Student: The target is N-acetylmuramoyl-L-alanine amidase, from Bacteria.
Target sequence: MRQIKYIVLHCTAGAQTQSLASIKAHWRNQGWKTDGYHHLISHDGAVNDLVPIEKPSNGVKGYNSVSINICYKGGVDLKTGRPLDNRTDLQKAAMKGLVLKYKQMFPDAIILGHRDFSPDKNRDGVIQPNEWMKACPSFSVKEWLQQEGIANNPVVIK
Starting nanobody, numbered sequentially along the chain: QVQLVESGGGLVQPGGSLRLSCAASGFKFSKYVFNWYRQVPGQGLEWVTSIDTDGEPEYADSVKGRFTVSRDNPKSTVSLQMNSLKPEDTGVYYCMAFELFSHHEQHWGQGTQVTVSS

Predicted starting complex, target first:
Amino acid sequence: MRQIKYIVLHCTAGAQTQSLASIKAHWRNQGWKTDGYHHLISHDGAVNDLVPIEKPSNGVKGYNSVSINICYKGGVDLKTGRPLDNRTDLQKAAMKGLVLKYKQMFPDAIILGHRDFSPDKNRDGVIQPNEWMKACPSFSVKEWLQQEGIANNPVVIK
Amino acid sequence: QVQLVESGGGLVQPGGSLRLSCAASGFKFSKYVFNWYRQVPGQGLEWVTSIDTDGEPEYADSVKGRFTVSRDNPKSTVSLQMNSLKPEDTGVYYCMAFELFSHHEQHWGQGTQVTVSS
Repeated sequence: MRQIKYIVLHCTAGAQTQSLASIKAHWRNQGWKTDGYHHLISHDGAVNDLVPIEKPSNGVKGYNSVSINICYKGGVDLKTGRPLDNRTDLQKAAMKGLVLKYKQMFPDAIILGHRDFSPDKNRDGVIQPNEWMKACPSFSVKEWLQQEGIANNPVVIK
Repeated sequence: QVQLVESGGGLVQPGGSLRLSCAASGFKFSKYVFNWYRQVPGQGLEWVTSIDTDGEPEYADSVKGRFTVSRDNPKSTVSLQMNSLKPEDTGVYYCMAFELFSHHEQHWGQGTQVTVSS
């Protein structure tokens, strides 16, 4: 079993009802041989297991070997194209279940969002307002964990 | 680069119908979500309808039951059928699109004028 440092939360930045085949086609068109996530949560809460956790998925460039990537379908307002936490209640429940499972398996792992890997320089040690990565998963993981009562380690990315 | 060109606007009496078209080029049409917005005189932009990549529509309450949005992926066009038109529907209608799995940059057409008047 590879050593896990991060439990990373994502959104697809697509429609909540987008087919799995369409999402996989996007990855193949980018030249990826491996799927982007270990788990993908459909709008009805169904969990699609894409990559076994023993193997890296292509979720976070530079950190794939030490990450588990959990994603929900959605994260965008189709009226505007802007980020939106549009998780259904079933998606929230499935995500919480996966997070608790992996936090128990990997108690030293840090739970964070894809956007929390953004550098940089200017201090805040994160945030760079120029691309999609900053918005994914379209909600604050820190705030969500507090609301759900989920303990986390301090967010430090090395 | 994505270009959007609206057409089909014009002058129509209350209760009449119009069909707007949005022709897209610059390609990857099937990956785009399309929206119709309108600018009503003296007011800001108002969202009218969306159609997602699977062809599923959503409508503003003010147009539900009167307007129908559709897309034709082979022809790279989006259409807005407007029935039972009211003076309140007067405005400039814009097609807006963004690509999924991208930075979600909005692409806007130039607009087409719809005037509902006796």
Every structure and every effect discussed here is computed, not measured: a structural model's likely but unverified predictions.
The starting design is the first template. Round one makes two changes: K to H at position 31 in CDR1, and H to L at position 104 in CDR3. K31 has no steady contact, while H104 packs against G81 of the target. What comes of it?

Tutor: The pair is computed to be unfavorable, so the template stays as it was. The model can't place either new side chain reliably, so there are no new contacts to read. L104 trades a polar side chain for a greasy one, but nothing here shows that this is the cause.

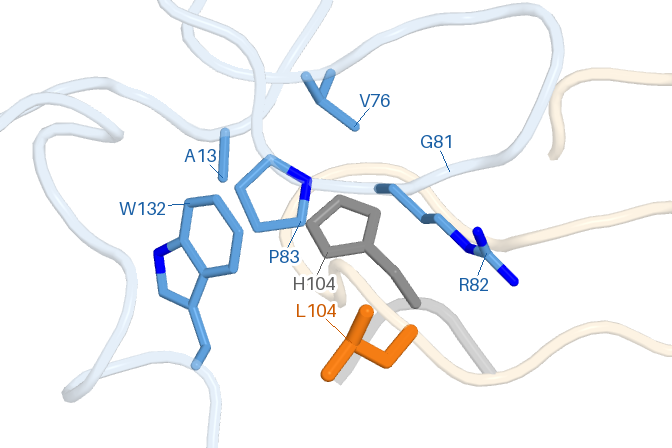
H to L at position 104, laid onto the earlier design's pose, near target residues A13, V76, G81, R82, P83 and W132; old side chain gray, new one orange, target residues blue. Dashes in these pictures mark polar contacts in a single prediction; the discussion ignores those that don't recur across predictions.

Student: Next come N to Y at position 35 (CDR1), S to T at position 50 (CDR2) and F to L at position 101 (CDR3). N35 hydrogen-bonds to the backbone of the target's L78 and packs on K79, S50 only grazes those two residues, and F101 packs against T12 and H26. How does the trio fare?

Tutor: A predicted loss, and the template is kept. None of the three gets a dependable position. One plausible factor is that leucine lacks the flat aromatic ring F101 offers, though the changes can't be separated.

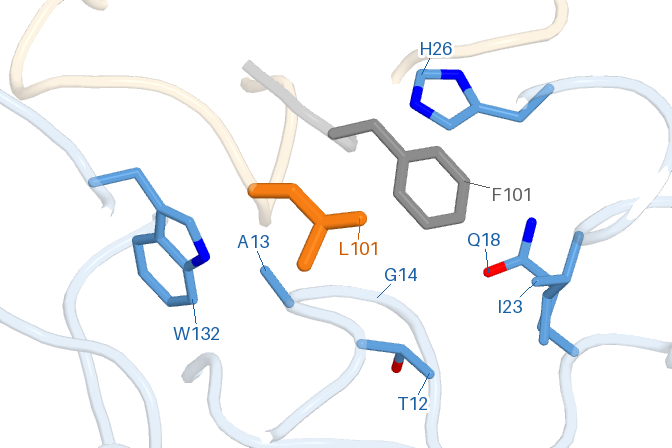
F to L at position 101, laid onto the earlier design's pose, with target residues T12, A13, G14, Q18, I23, H26 and W132.

Student: Round three has D to F at position 52 (CDR2), plus F to R at position 98 and L to I at position 100 (both CDR3). D52 lightly touches target residues T17 and L78, F98 lies against L78, T80 and G81, and L100 sits on G14. What is predicted?

Tutor: A large loss; the template is unchanged, and the new contacts can't be modelled with confidence. Arginine puts a charge where a nonpolar ring had rested on the nonpolar L78, which is a likely contributor.

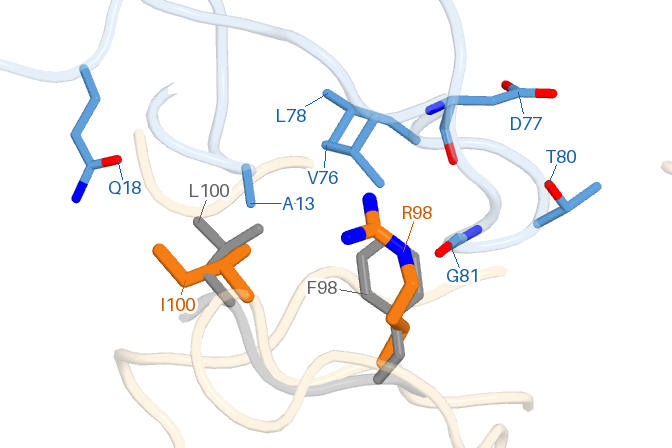
F to R at position 98 and L to I at position 100, laid onto the earlier design's pose, near target residues A13, Q18, V76, D77, L78, T80 and G81.

Student: Now N to W at position 35, with its hydrogen bond to L78's backbone and its packing on K79, together with H to N at position 104, which rests on G81.

Tutor: This is computed to be strongly unfavorable, and the template stands. Neither replacement settles into a trustworthy pose. Tryptophan is far bulkier than asparagine, so crowding at position 35 may be to blame.

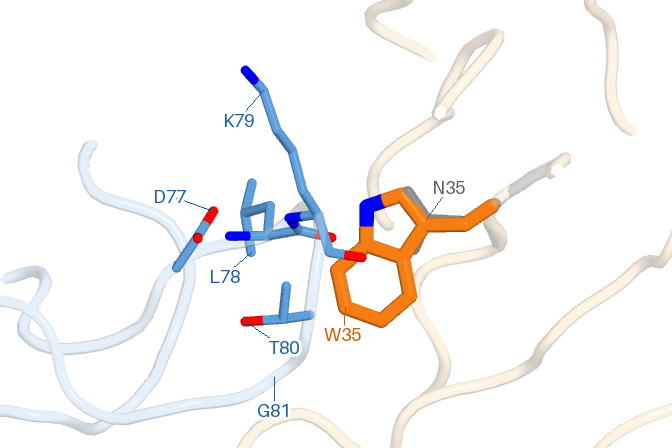
N to W at position 35, laid onto the earlier design's pose, with target residues D77, L78, K79, T80 and G81.

Student: What about a closer match in size, N to D at position 35, combined with L to I at position 100? The old residues are the same N35, bonded to L78 and packed on K79, and L100 on G14.

Tutor: Again a large predicted loss, with the template retained and no reliable placement for either residue. Since aspartate is about as big as asparagine, its negative charge is one suspect, but L100I came along and may share the blame.

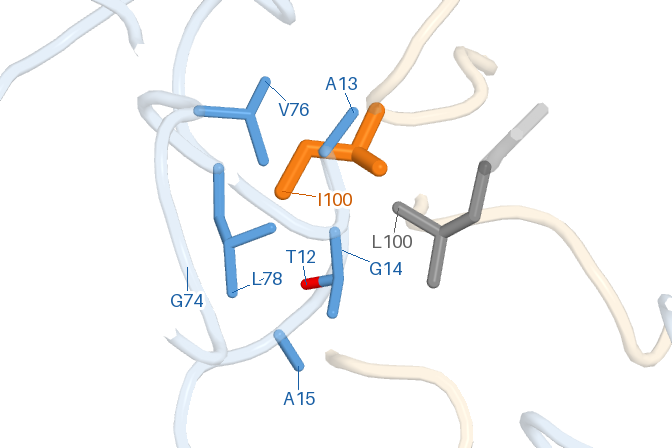
L to I at position 100, laid onto the earlier design's pose, near target residues T12, A13, G14, A15, G74, V76 and L78.

Student: Round six leaves the main contacts alone: S to E at position 50, which grazes L78 and K79, and S to M at position 102 in CDR3, which skims W132 of the target.

Tutor: Even so, the loss is predicted to be large. The template carries on, and the new side chains have no clear position. The old contacts are too slight to explain this; both replacements are much larger than serine, so bulk is a possibility.

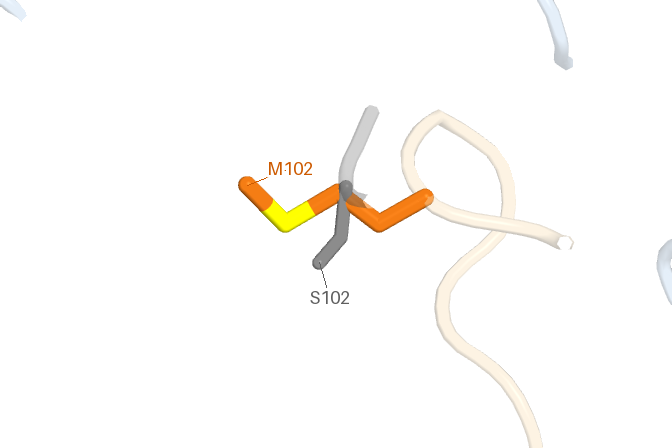
S to M at position 102, laid onto the earlier design's pose, where no target residue is close enough to be drawn.

Student: Then three CDR3 changes: F to M at position 98, F to V at position 101 and S to T at position 102. F98 covers L78, T80 and G81, F101 meets T12 and H26, and S102 has only its light touch on W132.

Tutor: Strongly unfavorable by computation, so the template remains. The model gives no firm pose for the three. M98 and V101 are still nonpolar, which hints that greasiness alone is not enough and that the aromatic rings matter.

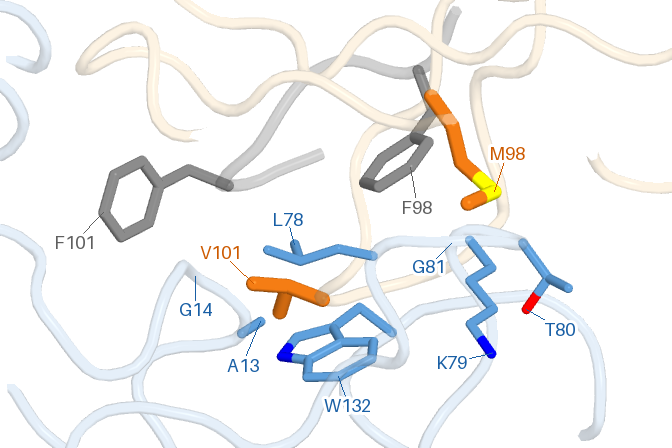
F to M at position 98 and F to V at position 101, laid onto the earlier design's pose, with target residues A13, G14, L78, K79, T80, G81 and W132.

Student: Round eight pairs N to Y at position 35 with F to D at position 98. N35 has its L78 backbone bond and K79 packing; F98 has L78, T80 and G81.

Tutor: A predicted loss, plain rather than large, and the template holds. Neither side chain is placed with certainty. A charged D98 is probably a poor partner for the nonpolar L78, though N35Y could contribute too.

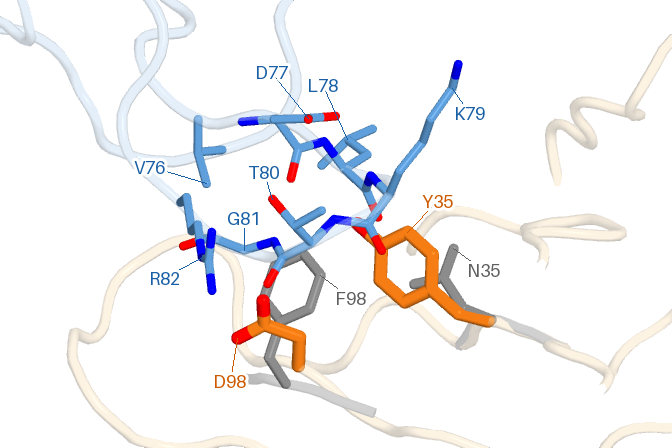
N to Y at position 35 and F to D at position 98, laid onto the earlier design's pose, near target residues V76, D77, L78, K79, T80, G81 and R82.

Student: Next, three changes near the end of CDR3: H to F at position 103, H to S at position 104 and Q to N at position 106. H103 packs on the target's E131, H104 on G81, and Q106 hydrogen-bonds to the backbone of T80.

Tutor: A large predicted gain, and this triple mutant becomes the template. F103 now packs among C11, A13, V76, P83 and A135. S104 has no steady contact, and N106 keeps the bond to T80's backbone. Elsewhere, F98 adds V76, while F101 adds G14 and a backbone-to-backbone hydrogen bond with A13. The likeliest reason is that a nonpolar ring suits this mostly nonpolar patch better than histidine, though the three changes were not tested apart.

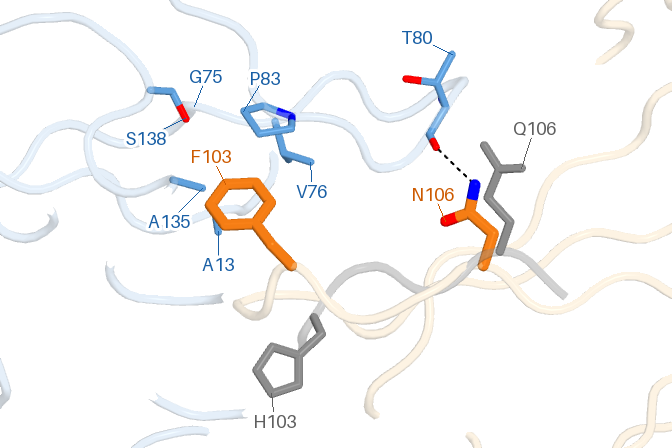
H to F at position 103 and Q to N at position 106, with target residues A13, G75, V76, T80, P83, A135 and S138.

Student: From the new template: F to L at position 101, F to H at position 103 and N to D at position 106. F101 now packs on T12, G14, Q18, I23 and H26 besides its backbone bond to A13; F103 has its nonpolar patch, and N106 its bond to T80.

Tutor: Computed to be strongly unfavorable, so that template stays. The new residues can't be positioned with confidence. Putting the more polar histidine back at 103 plausibly hurts, but L101 and D106 are changed as well.

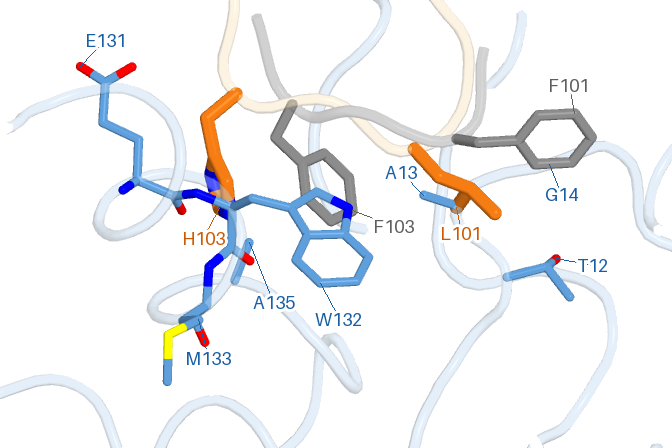
F to L at position 101 and F to H at position 103, laid onto the earlier design's pose, near target residues T12, A13, G14, E131, W132, M133 and A135.

Student: Round eleven moves to CDR2: T to L at position 53 and D to H at position 54. In this template both old residues hydrogen-bond to the target's Q18.

Tutor: The prediction is a large loss, and the template is not replaced. L53 ends up with no steady contact and H54 merely brushes S22. F98 also loses V76, and F101 loses G14. Leucine's side chain can't hydrogen-bond, so losing the polar link to Q18 is a reasonable explanation.

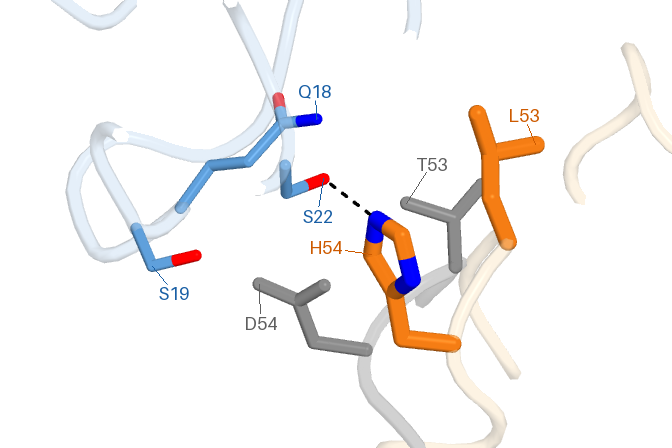
T to L at position 53 and D to H at position 54, with target residues Q18, S19 and S22.

Student: Here D to T at position 54 joins F to T at position 98 and L to Y at position 100. D54 bonds to Q18, F98 packs on V76, L78 and G81, and L100 on G14.

Tutor: Another large predicted loss; the template is untouched. No new contact can be read reliably. Threonine is small and has no ring to cover what F98 covered, a probable factor among three.

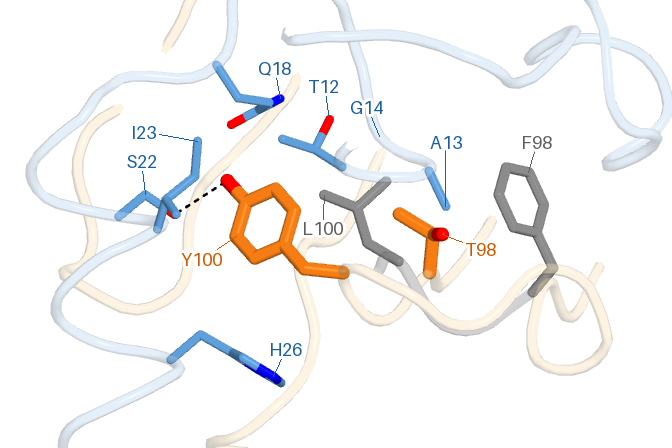
F to T at position 98 and L to Y at position 100, near target residues T12, A13, G14, Q18, S22, I23 and H26.

Student: Two glycines now: S to G at position 50, which grazes L78 and K79, and F to G at position 103, which packs on C11, A13, V76, P83 and A135.

Tutor: Strongly unfavorable, the model says, and the template continues. Neither glycine makes a steady contact, F98 lets go of V76, and F101 of G14. Glycine has no side chain to fill F103's place; as S50 touched so little, position 103 is the likelier source, without proof.

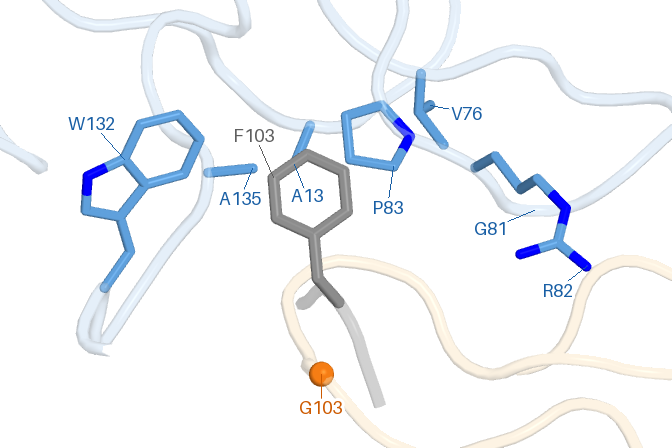
F to G at position 103, with target residues A13, V76, G81, R82, P83, W132 and A135.

Student: Round fourteen combines D to N at position 52 with F to W at position 98. D52 brushes A15 and L78; F98 packs on V76, L78 and G81.

Tutor: This one is computed to be favorable, a plain gain, and the double mutant becomes the template. N52 hydrogen-bonds to Q18. W98 keeps all three packing partners and adds a hydrogen bond to L78's backbone, while F103 also reaches R82. Tryptophan is aromatic like phenylalanine but can hydrogen-bond too, which probably helps; N52's share is unknown.

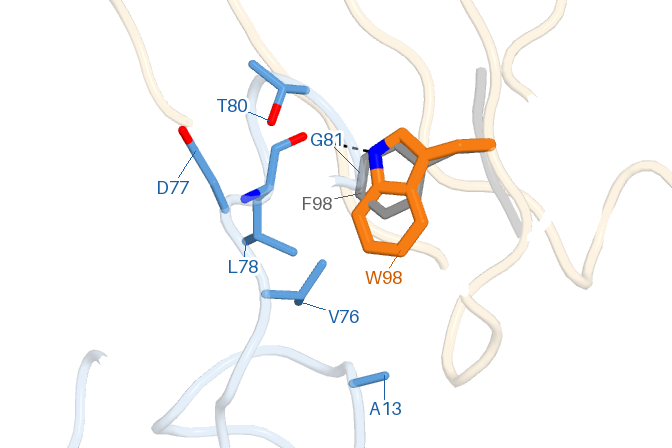
F to W at position 98, near target residues A13, V76, D77, L78, T80 and G81.

Student: On this template: N to F at position 35, F to Q at position 101 and F to W at position 103. N35 still has L78 and K79. F101 packs on T12, G14, Q18, S22, I23 and H26 and keeps its backbone bond to A13; F103 touches C11, A13, V76, R82, P83, A135 and C136.

Tutor: A large loss is expected, and the template survives. All three new side chains lack a convincing pose. Polar Q101 gives up a nonpolar ring, and W103 may be too big for its site, but the round can't say which matters.

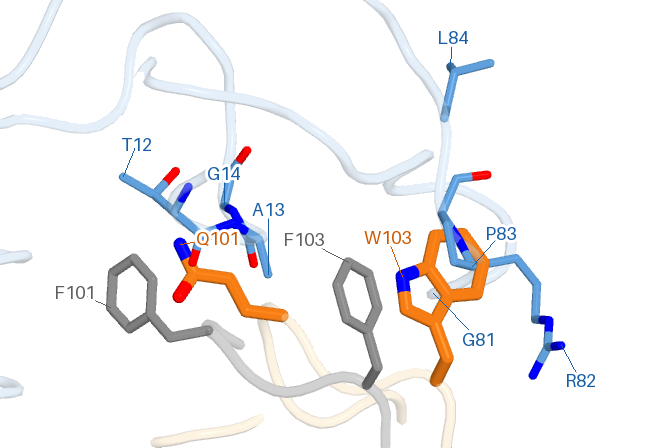
F to Q at position 101 and F to W at position 103, laid onto the earlier design's pose, with target residues T12, A13, G14, G81, R82, P83 and L84.

Student: Next are N to R at position 52, which bonds to Q18, F to I at position 101 with its broad packing, and S to R at position 102, which only brushes A13.

Tutor: Predicted to be strongly unfavorable; the template is kept, and the new contacts stay unresolved. Two added positive charges and the loss of an aromatic ring are all candidates.

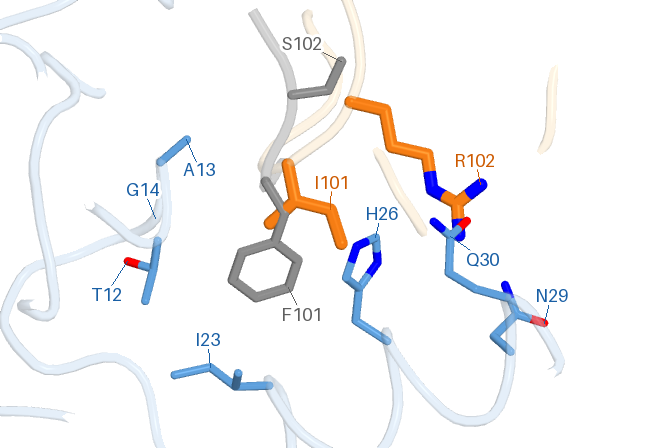
F to I at position 101 and S to R at position 102, laid onto the earlier design's pose, near target residues T12, A13, G14, I23, H26, N29 and Q30.

Student: Round seventeen has S to V at position 50, F to V at position 101 and F to L at position 103. S50 grazes L78 and K79; the two phenylalanines have the wide contacts already described.

Tutor: It comes out as a large predicted loss, leaving the template in place. V50 does pack on L78, but V101 just brushes T12, A13 and W132, L103 shifts to E131 and W132, and N52's bond to Q18 disappears. The smaller, ringless side chains at 101 and 103 probably can't hold the original packing.

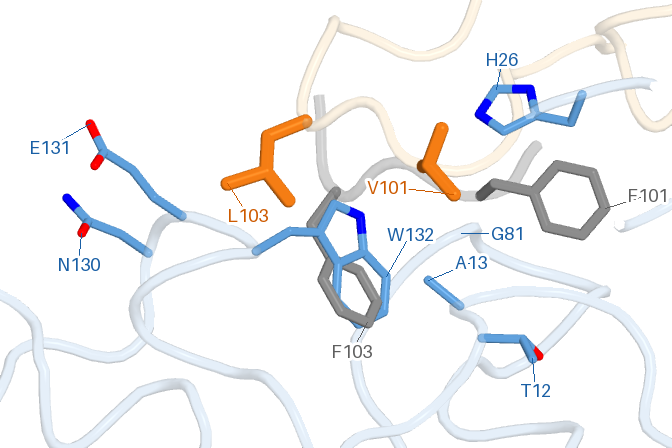
F to V at position 101 and F to L at position 103, with target residues T12, A13, H26, G81, N130, E131 and W132.

Student: And E to D at position 58 in CDR2, which has no steady contact, with F to I at position 101 and F to L at position 103?

Tutor: Strongly unfavorable once more, so the template is again unchanged, with no dependable placement for the new residues. E58D keeps the charge at a spot without contacts, so suspicion falls on the two lost rings.

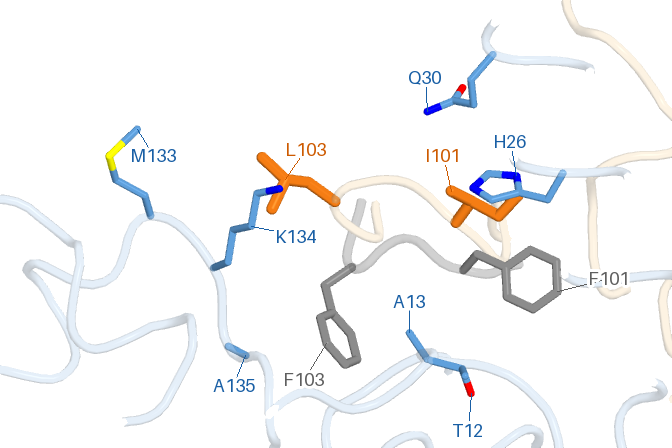
F to I at position 101 and F to L at position 103, laid onto the earlier design's pose, near target residues T12, A13, H26, Q30, M133, K134 and A135.

Student: Which design ends up best?

Tutor: The template from round fourteen, predicted to be far better than the start. It carries N52, W98, F103, S104 and N106.
Best design: QVQLVESGGGLVQPGGSLRLSCAASGFKFSKYVFNWYRQVPGQGLEWVTSINTDGEPEYADSVKGRFTVSRDNPKSTVSLQMNSLKPEDTGVYYCMAWELFSFSENHWGQGTQVTVSS

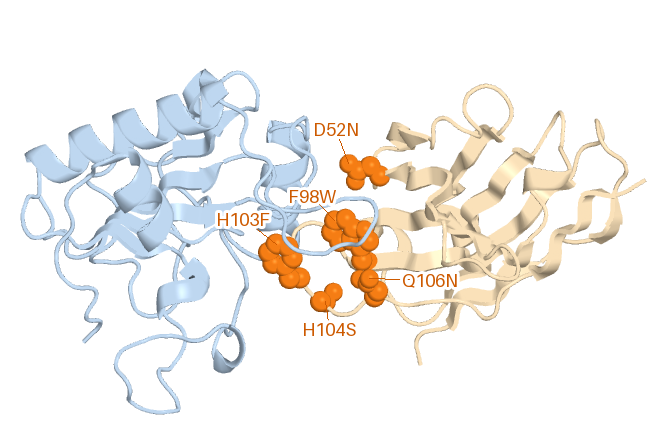
The whole final complex, target pale blue and binder pale orange, with the side chains that differ from the start as orange spheres.

Student: So what does this target want from a binder?

Tutor: The predictions favor three aromatic side chains in CDR3. Position 103 favors phenylalanine against the mostly nonpolar patch around A13, V76, P83 and A135; H, G, L and W all appear in losing rounds there. Position 101 also favors phenylalanine, over T12, G14, I23 and H26, since L, V, I and Q all came with losses. Position 98 favors tryptophan, then phenylalanine, on V76, L78 and G81; avoid R, D, T and M.

Around these, polar side chains serve the hydrogen bonds. N35 suits L78's backbone and K79, and Y, W, D and F all accompanied losses. At 106, Q and N both reach T80's backbone, while D appeared only in a loss. N52 links to Q18, and R there went with a loss. L100 on G14 is best left alone, as I and Y did not help.

Positions 50 and 102 touch little, yet every round changing them lost, for reasons the contacts don't settle. Contact at 104 seems dispensable, since the best design has a serine there that touches nothing steadily. Nearly all of this rests on changes made together, so treat each position's lesson as a strong hint, not an isolated effect.